Engineer: The target is a helix-turn-helix transcriptional regulator from Aneurinibacillus: MNERMNERMYWKLLRVKKGIKIKQIAEHIGCSLSYLARYEKGVVDMIDKKVKGYREYIKQYEPTEK

The starting antibody Fv, numbered sequentially along each chain, is: VH: QVQLVQSGAEVKKPGSSVKVSCKASGGTISNALISWVRQAPGQGLEWMGWILPSKRFPNYAQKFQGRVIITADESSNTAYMELNSLKSEDTAVYYCAKAPFQEEGDYSSYLDDYLDIWGQGTMVTVSS VL: DIVLTQTPLSLPVSLGDQASISCRSSQSLRHSNGNNYIHWYLQKPGQSPKLLIYKTSNRFSGVPDRFSGSGSGTDFTLKISRVEAEDLGVYFCSQLTETLRYTFGAGTKLELK

The two are predicted to dock like this:
């Protein structure tokens, strides 16, 4: 099996590491929690605009200062 | 109570490959992120890569990209690190270590990234 | 990548001394849950590293209370209130980057004068 970084799994792990809930992103990009969860699993695809929004949300997310 | 037991020491010639095993007991590797970290004599710790065994998803340090292959076999509860094209500079003790990872259903996952359990280390000596 | 800078690299002590080891990160290590994800390991001579402190200040199971961790953001400290012979060795700080890669400080060797 060719070993390459799975882009969906990479972004999911980054989301999990940052503590970002699926609901936050689903609301931001305009889709259901179920749809986004299935996208992260590779069961469904998202259009490029939503994929970009999902990745930018995760990349730009900053924890709040205490 | 998880323990990580590694395969024994190896002596290798330059240009060859080595594959080190890391077997878990008292818990499953499916609930872990398994890292490989090496330490050359008298030196600090150098991270080589990790694998998420439940997803068969590895990530490598840039320095080792193309030379290292990290795999896992959930049925034998064992992770492996293979380092190719060995050089004398690869002489080191190789450690596996785990961090907690768990998925709960479709919407919940967590990763605590501290390395809570370390294997005993495997000395790999590369000499002509 | 996040660089962890440990100071000092060598810390000579007498038994019973107080010891303090610094780890500075090139970027904030604060997580959205309020924790700072910096961890400390001790490697005694001839042994594998062992987890000592996780998430800045939490002592791992079996770690004596003479060890304490503190700090926030980019500056973190490990303190030993009274050094014992079993505490000698090399201390490493570590974190997982936002590119999902581990980094380690260069280590601080705690040794007898």
């Amino acid at each position: 099996m060719n070993e390459r970084m799975n882009e969906r799994m990479y972004w999911k792990l980054l989301r999990v590491k940052k503590g970002i809930k699926i609901k936050q992103i689903a609301e931001h990009i305009g889709c259901s929690l179920s749809y986004l969860a299935r996208y992260e699993k590779g069961v469904v695809d998202m259009i490029d605009k939503k994929v970009k929004g999902y990745r930018e949300y995760i990349k730009q997310y900053e924890p709040t200062e205490k | 109570q998880v323990q990580l037991v590694q395969s024994g020491a190896e002596v290798k010639k330059p240009g060859s490959s080595v594959k080190v095993s890391c077997k878990a007991s008292g818990g499953t590797i499916s609930n872990a992120l398994i890292s490989w970290v090496r330490q050359a004599p008298g030196q600090g710790l150098e991270w080589m890569g990790w694998i998420l065994p439940s997803k068969r998803f590895p990530n490598y340090a840039q320095k080792f990209q193309g030379r290292v292959i990290i795999t896992a076999d959930e049925s034998s509860n064992t992770a492996y690190m293979e380092l190719n094209s060995l050089k004398s500079e690869d002489t080191a003790v190789y450690y596996c270590a785990k961090a907690p990872f768990q998925e709960e259903g479709d919407y919940s996952s967590y990763l605590d990234d501290y390395l809570d359990i370390w294997g005993q280390g495997t000395m790999v000596t590369v000499s002509s | 990548d996040i660089v962890l800078t440990q100071t000092p690299l060598s810390l000579p002590v007498s038994l019973g001394d107080q010891a303090s080891i610094s780890c500075r990160s090139s970027q904030s290590l604060r997580h959205s849950n309020g924790n700072n994800y910096i961890h400390w390991y001790l490697q005694k001579p001839g042994q594998s590293p062992k987890l000592l402190i996780y998430k800045t200040s939490n002592r791992f199971s079996g770690v004596p209370d003479r060890f304490s961790g503190s700090g926030s953001g980019t500056d973190f400290t490990l303190k030993i209130s009274r050094v014992e012979a079993e505490d000698l060795g090399v201390y490493f700080c570590s974190q997982l980057t936002e590119t999902l890669r581990y980094t380690f400080g260069a280590g601080t060797k705690l040794e007898l004068k």

Analyst: Every structure and binding outcome here is a prediction, not a measurement.

Engineer: In the first round, does VH S109V gain or lose affinity?

Analyst: Neither, by prediction. Valine rests against target V16 just as serine does. VL H31 and S32 add hydrogen bonds to the target G19 backbone without evident benefit, so the parent sequence stays.

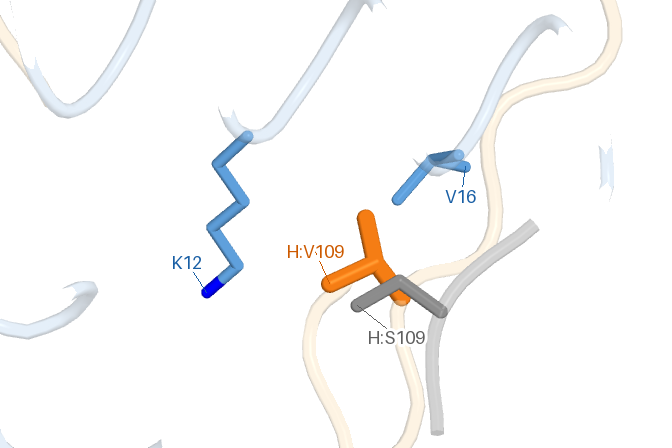
VH S109V near target K12 and V16, with the old side chain gray, the new one orange and target residues blue. These views use one predicted model apiece and draw its polar contacts as dashes; the description keeps to bonds found in a majority of the models.

Engineer: Would VL R30Y strengthen or weaken binding?

Analyst: Neither is expected. The arginine has no steady partner, and the tyrosine only grazes target T64 and K66.

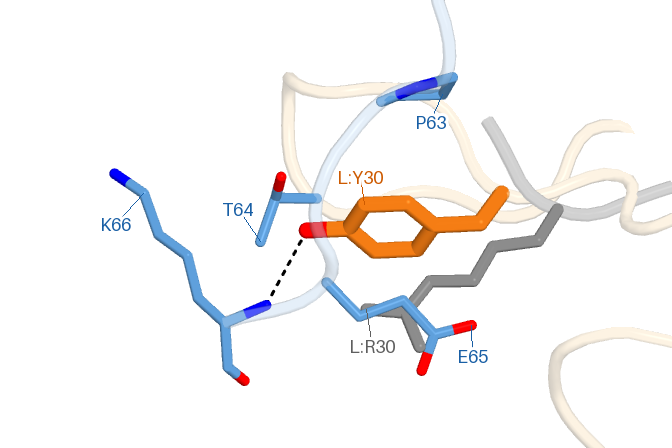
VL R30Y near target T64 and K66.

Engineer: Does VH F57K+E103D with VL R30S+E98D improve binding?

Analyst: No, predicted binding is worse, with no reliable placement on the target. In the parent sequence, VH F57 covers target N6, M9, Y10 and L13, and VH E103 pairs with target K12. Putting a charge on that largely hydrophobic patch or shortening the acid could hurt, but the mutations can't be separated.

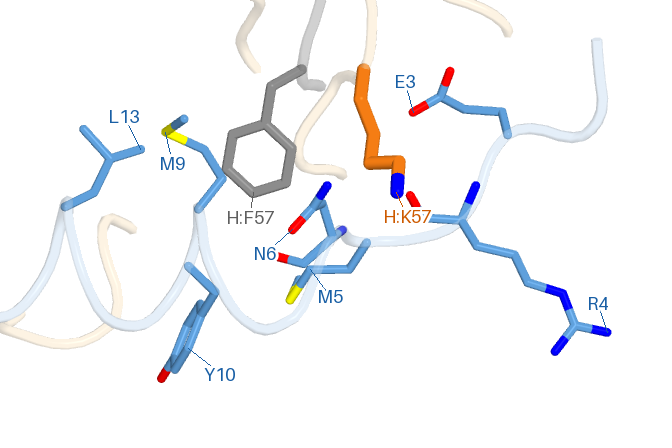
VH F57K overlaid on the parent pose, near target N6, M9, Y10 and L13.

Engineer: Does VL T97Q gain or lose affinity?

Analyst: The prediction shows neither. Both side chains only brush target K17. New hydrogen bonds appear at target K17 and G19, perhaps offset by VH W50 losing contact with target L13.

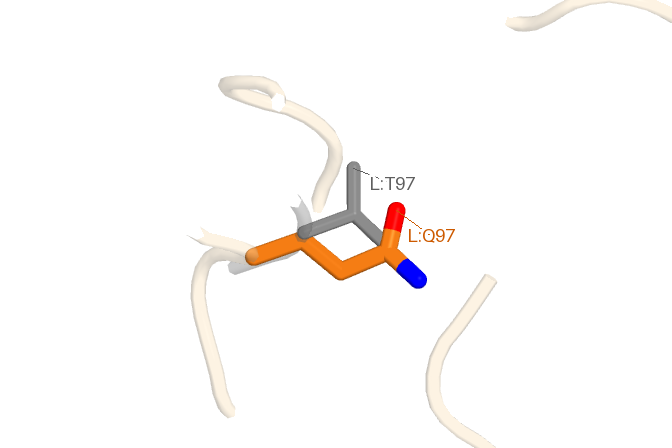
VL T97Q, with no target residue close enough to draw.

Engineer: Would VH F57V+D106L+Y110F with VL H31F bind better or worse?

Analyst: About the same, as modelled. VH V57 keeps only target M9, and VH L106 trades a salt bridge with target K41 for packing against target A37. VH F110 still skims target V16, while VL F31 loses the histidine's light contacts. New packing, including VH Y107 against target S34, may compensate.

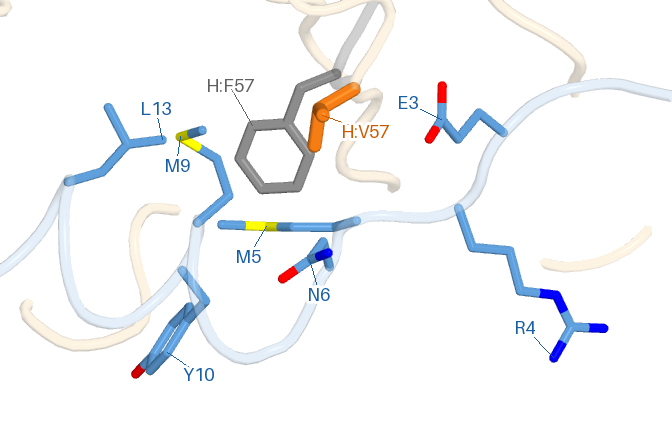
VH F57V near target N6, M9, Y10 and L13.

Engineer: Does VH D113N improve binding?

Analyst: No, it is predicted to bind worse. VH D113, in CDR-H3, forms a salt bridge with target K17, and with asparagine the complex has no dependable pose. The two side chains are nearly the same size, which points to the lost negative charge.

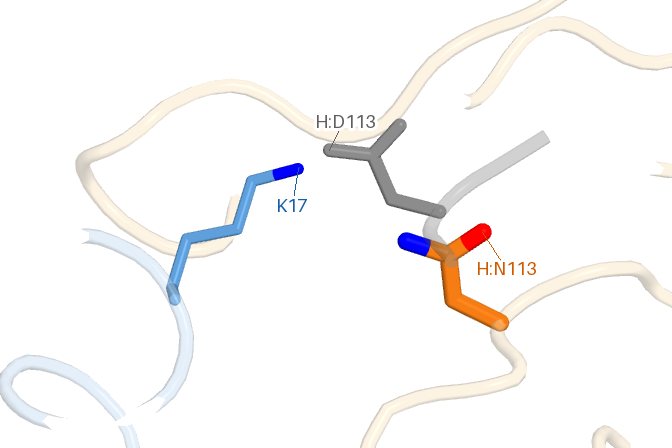
VH D113N beside target K17.

Engineer: Does VH E103N+Y110G with VL L96E+T99R gain or lose affinity?

Analyst: It loses predicted affinity, and its placement is uncertain. VH E103N removes the charge that pairs with target K12, and VL L96E replaces a leucine lying against target K17. Glycine may also loosen CDR-H3, though no single cause is isolated.

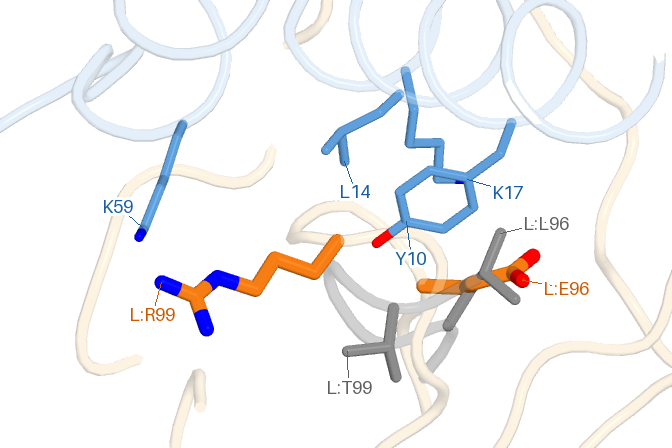
VL L96E+T99R near target Y10, L14, K17 and K59.

Engineer: Would VH A32L+K55E+D113E+Y114N be better or worse?

Analyst: Worse, by prediction, with no trustworthy pose. In the parent sequence, VH A32 and Y114 have no steady target contact. VH K55E removes a like charge near target K12, and VH D113E keeps an acid for target K17, so the contacts don't explain the loss.

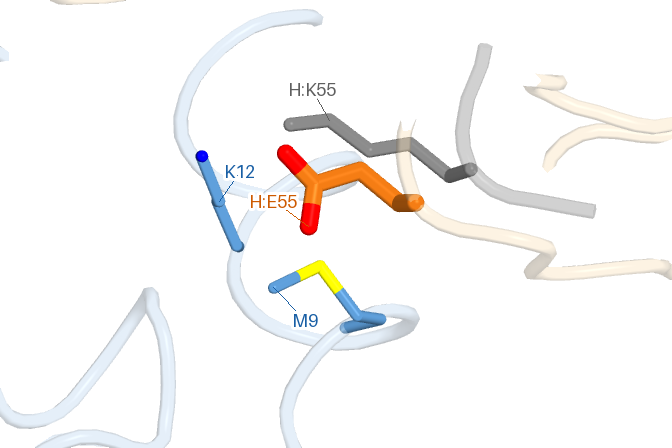
VH K55E near target M9 and K12.

Engineer: Does VH F101Y+S109Y+D113N with VL L100Q bind better?

Analyst: No, computed binding falls and the pose is unresolved. VH D113N is already unfavorable alone. VL L100Q also puts a polar group where leucine nestles among target Y10, L13, L14 and K17, but any added cost is unknown.

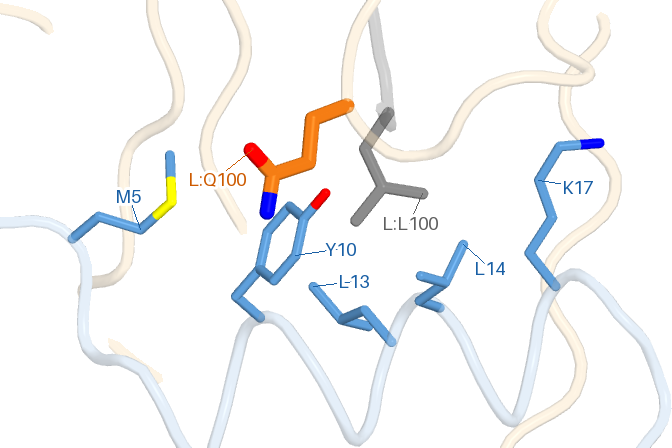
VL L100Q overlaid on the parent pose, near target Y10, L13, L14 and K17.

Engineer: Is affinity gained or lost with VH P58T+F101Q+D113S and VL R30P?

Analyst: Lost, in the prediction, with no convincing placement. Target K17 again loses its acidic partner, which may be enough. The VH F101 ring also disappears from beside target L13, and the proline changes could reshape the loops.

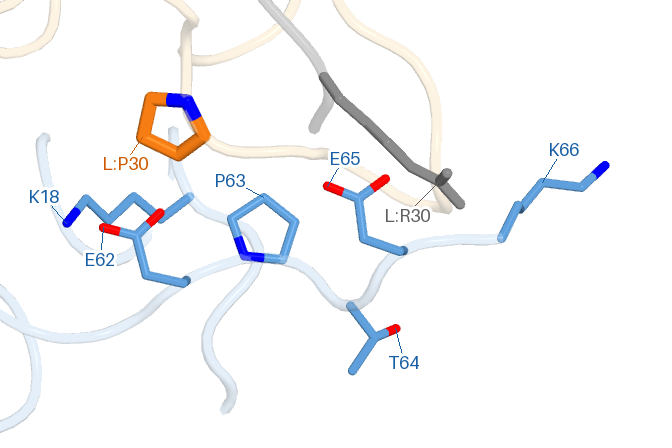
VL R30P overlaid on the parent pose, near target K18, E62 and K66.

Engineer: Would VH R56P+D106I+Y110F+D113N help or hurt?

Analyst: It is expected to hurt, and no firm pose emerges. The acids facing target K41 and K17 both go. Round five tolerates VH Y110F and a hydrophobic residue at VH 106, so VH D113N is the likeliest cause.

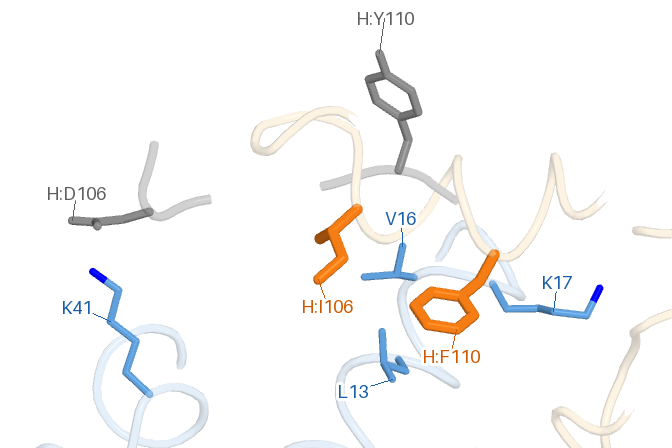
VH D106I+Y110F overlaid on the parent pose, near target V16, K17 and K41.

Engineer: Does VH K55W improve binding?

Analyst: Yes, predicted binding goes up. The CDR-H2 lysine touches target M9 but sits near the like charge of target K12. Tryptophan spreads across target M9, K12 and L13, while VH F57 gives up target L13. Broader packing and relief of repulsion probably both help. This becomes the parent sequence.

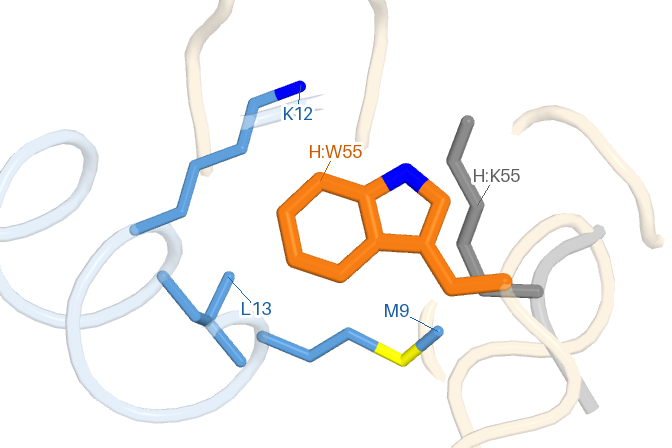
VH K55W near target M9, K12 and L13.

Engineer: Does VH L52V+F57Y+Y107R with VL S32Y gain or lose affinity?

Analyst: It loses a great deal of predicted affinity and has no reliable pose. All four positions touch the target in the parent sequence: VH L52 at target L13, VH F57 around target M9, VL S32 at target Y61, and VH Y107 at target I22, L33 and A37. Arginine seems ill suited to that last, hydrophobic patch, and a tyrosine at VL 32 may be crowded, but neither is tested alone.

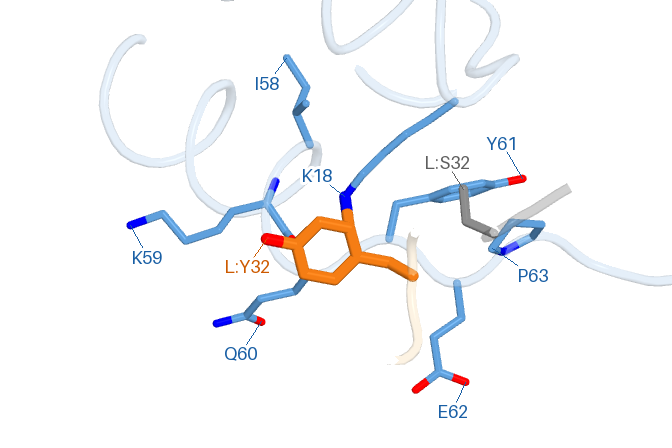
VL S32Y near target K18, Y61 and E62.

Engineer: Would VH Y110T+Y114E with VL N33Q+N35E bind better or worse?

Analyst: Better, as modelled. VL E35, in CDR-L1, forms a salt bridge with target K66, where asparagine has no steady contact. VH T110 still only skims target V16, and VH E114 and VL Q33 have no regular partner. VL H31 and S32 lose packing against target K18 and Y61. The new bridge is a plausible reason, but credit goes to the set, and all four enter the parent sequence.

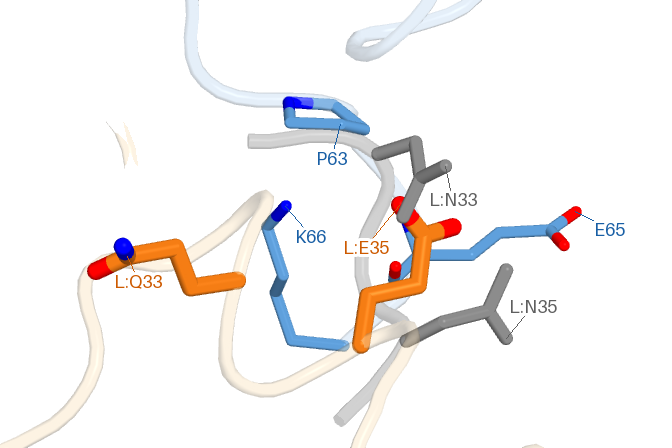
VL N33Q+N35E near target P63, E65 and K66, with the old binder overlaid on the new pose.

Engineer: Does VH L111I improve binding?

Analyst: No, predicted binding is far worse. Leucine lightly touches target L13, V16 and K17. Isoleucine settles against target V16 and the pose shifts: despite some new contacts, VH W55 loses target K12 and L13, and VH S109 loses target V16. Branching closer to the backbone may alter how CDR-H3 sits.

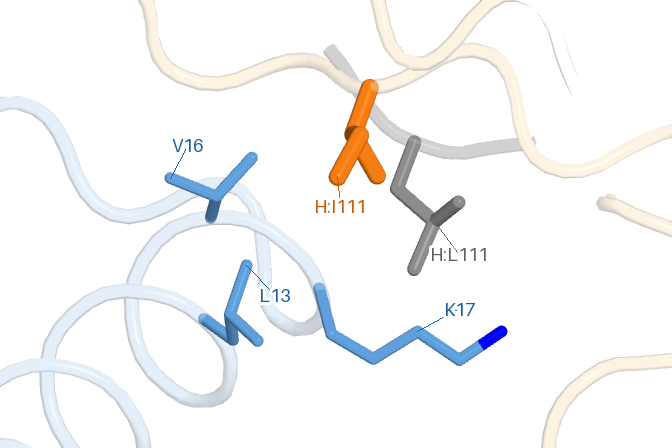
VH L111I near target L13, V16 and K17.

Engineer: Does VH D113E alone gain or lose affinity?

Analyst: Neither is predicted, so the parent sequence keeps aspartate. Glutamate preserves the salt bridge with target K17. Set beside VH D113N, this suggests that charge matters more than length here.

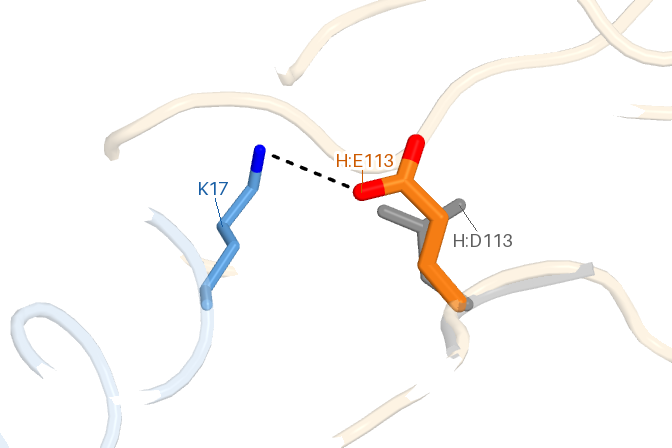
VH D113E beside target K17.

Engineer: Would VH F57L+D106V with VL L96I+T99V be better or worse?

Analyst: Worse, by prediction. VH L57 keeps target N6, M9 and Y10, but VH V106 cannot pair with target K41, and the bridge from VH E103 to target K12 also goes. VL I96 loosens against target K17, and VL V99 loses a faint contact with target Y10. These losses may together outweigh new packing of VH L111 and D113 against target K17.

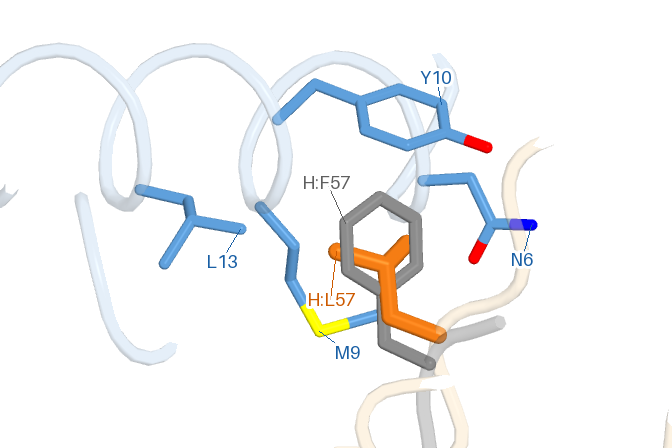
VH F57L near target N6, M9, Y10 and L13.

Engineer: Does VL T97D improve binding?

Analyst: Yes, computed binding rises, and the mutation is kept. Like threonine, aspartate only grazes target K17, with no salt bridge. The new contacts are in CDR-L1: VL H31 and S32 hydrogen-bond to the backbone of target K17 and K18, respectively, and VL S32 rests against target G19. An acid may suit this lysine-rich stretch in a way neutral glutamine does not, but the effect looks indirect.

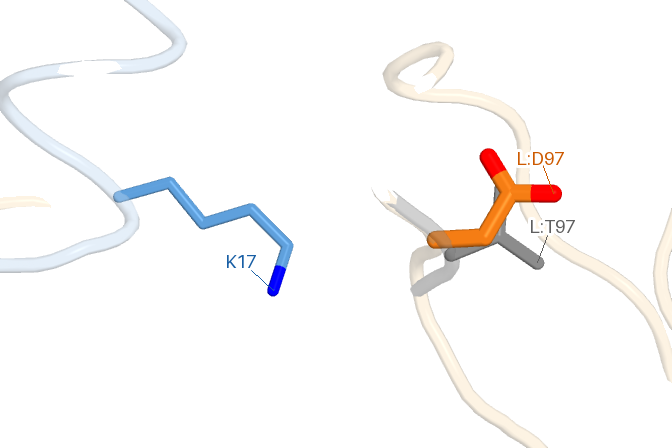
VL T97D near target K17.

Engineer: Which design is best overall?

Analyst: The one carrying VH K55W+Y110T+Y114E and VL N33Q+N35E+T97D. It is predicted to bind far better than the start, with a confidently modelled interface. Its sequence is: VH: QVQLVQSGAEVKKPGSSVKVSCKASGGTISNALISWVRQAPGQGLEWMGWILPSWRFPNYAQKFQGRVIITADESSNTAYMELNSLKSEDTAVYYCAKAPFQEEGDYSSTLDDELDIWGQGTMVTVSS VL: DIVLTQTPLSLPVSLGDQASISCRSSQSLRHSQGENYIHWYLQKPGQSPKLLIYKTSNRFSGVPDRFSGSGSGTDFTLKISRVEAEDLGVYFCSQLDETLRYTFGAGTKLELK

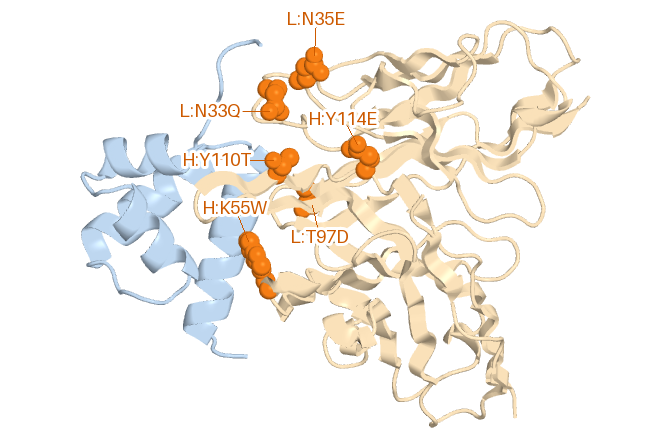
The final complex, with the target pale blue, the binder pale orange and the changed side chains as orange spheres.

Engineer: What does this target want from a binder?

Analyst: The predictions favor hydrophobic cover for the target helix bearing M9, Y10, L13 and L14. Tryptophan at VH 55 supplies it alongside VH W50, L52 and F57 and VL L100, while the aromatic VH Y107 covers a second patch at target I22, L33 and A37.

They also favor acids facing the target's lysines. The clearest case is VH 113, where aspartate or glutamate pairs with target K17. VH E103, VH D106, VL E35 and VL E98 pair with target K12, K41, K66 and K18, respectively, though none is tested alone and the VH D106 bridge is dispensable in one combination. Aspartate is favored at VL 97, and the small, polar VL S32 fits against the target backbone at K18 and G19.

The predictions argue against neutralizing VH 113, placing isoleucine at VH 111 and, more tentatively, putting charged side chains on the hydrophobic patches.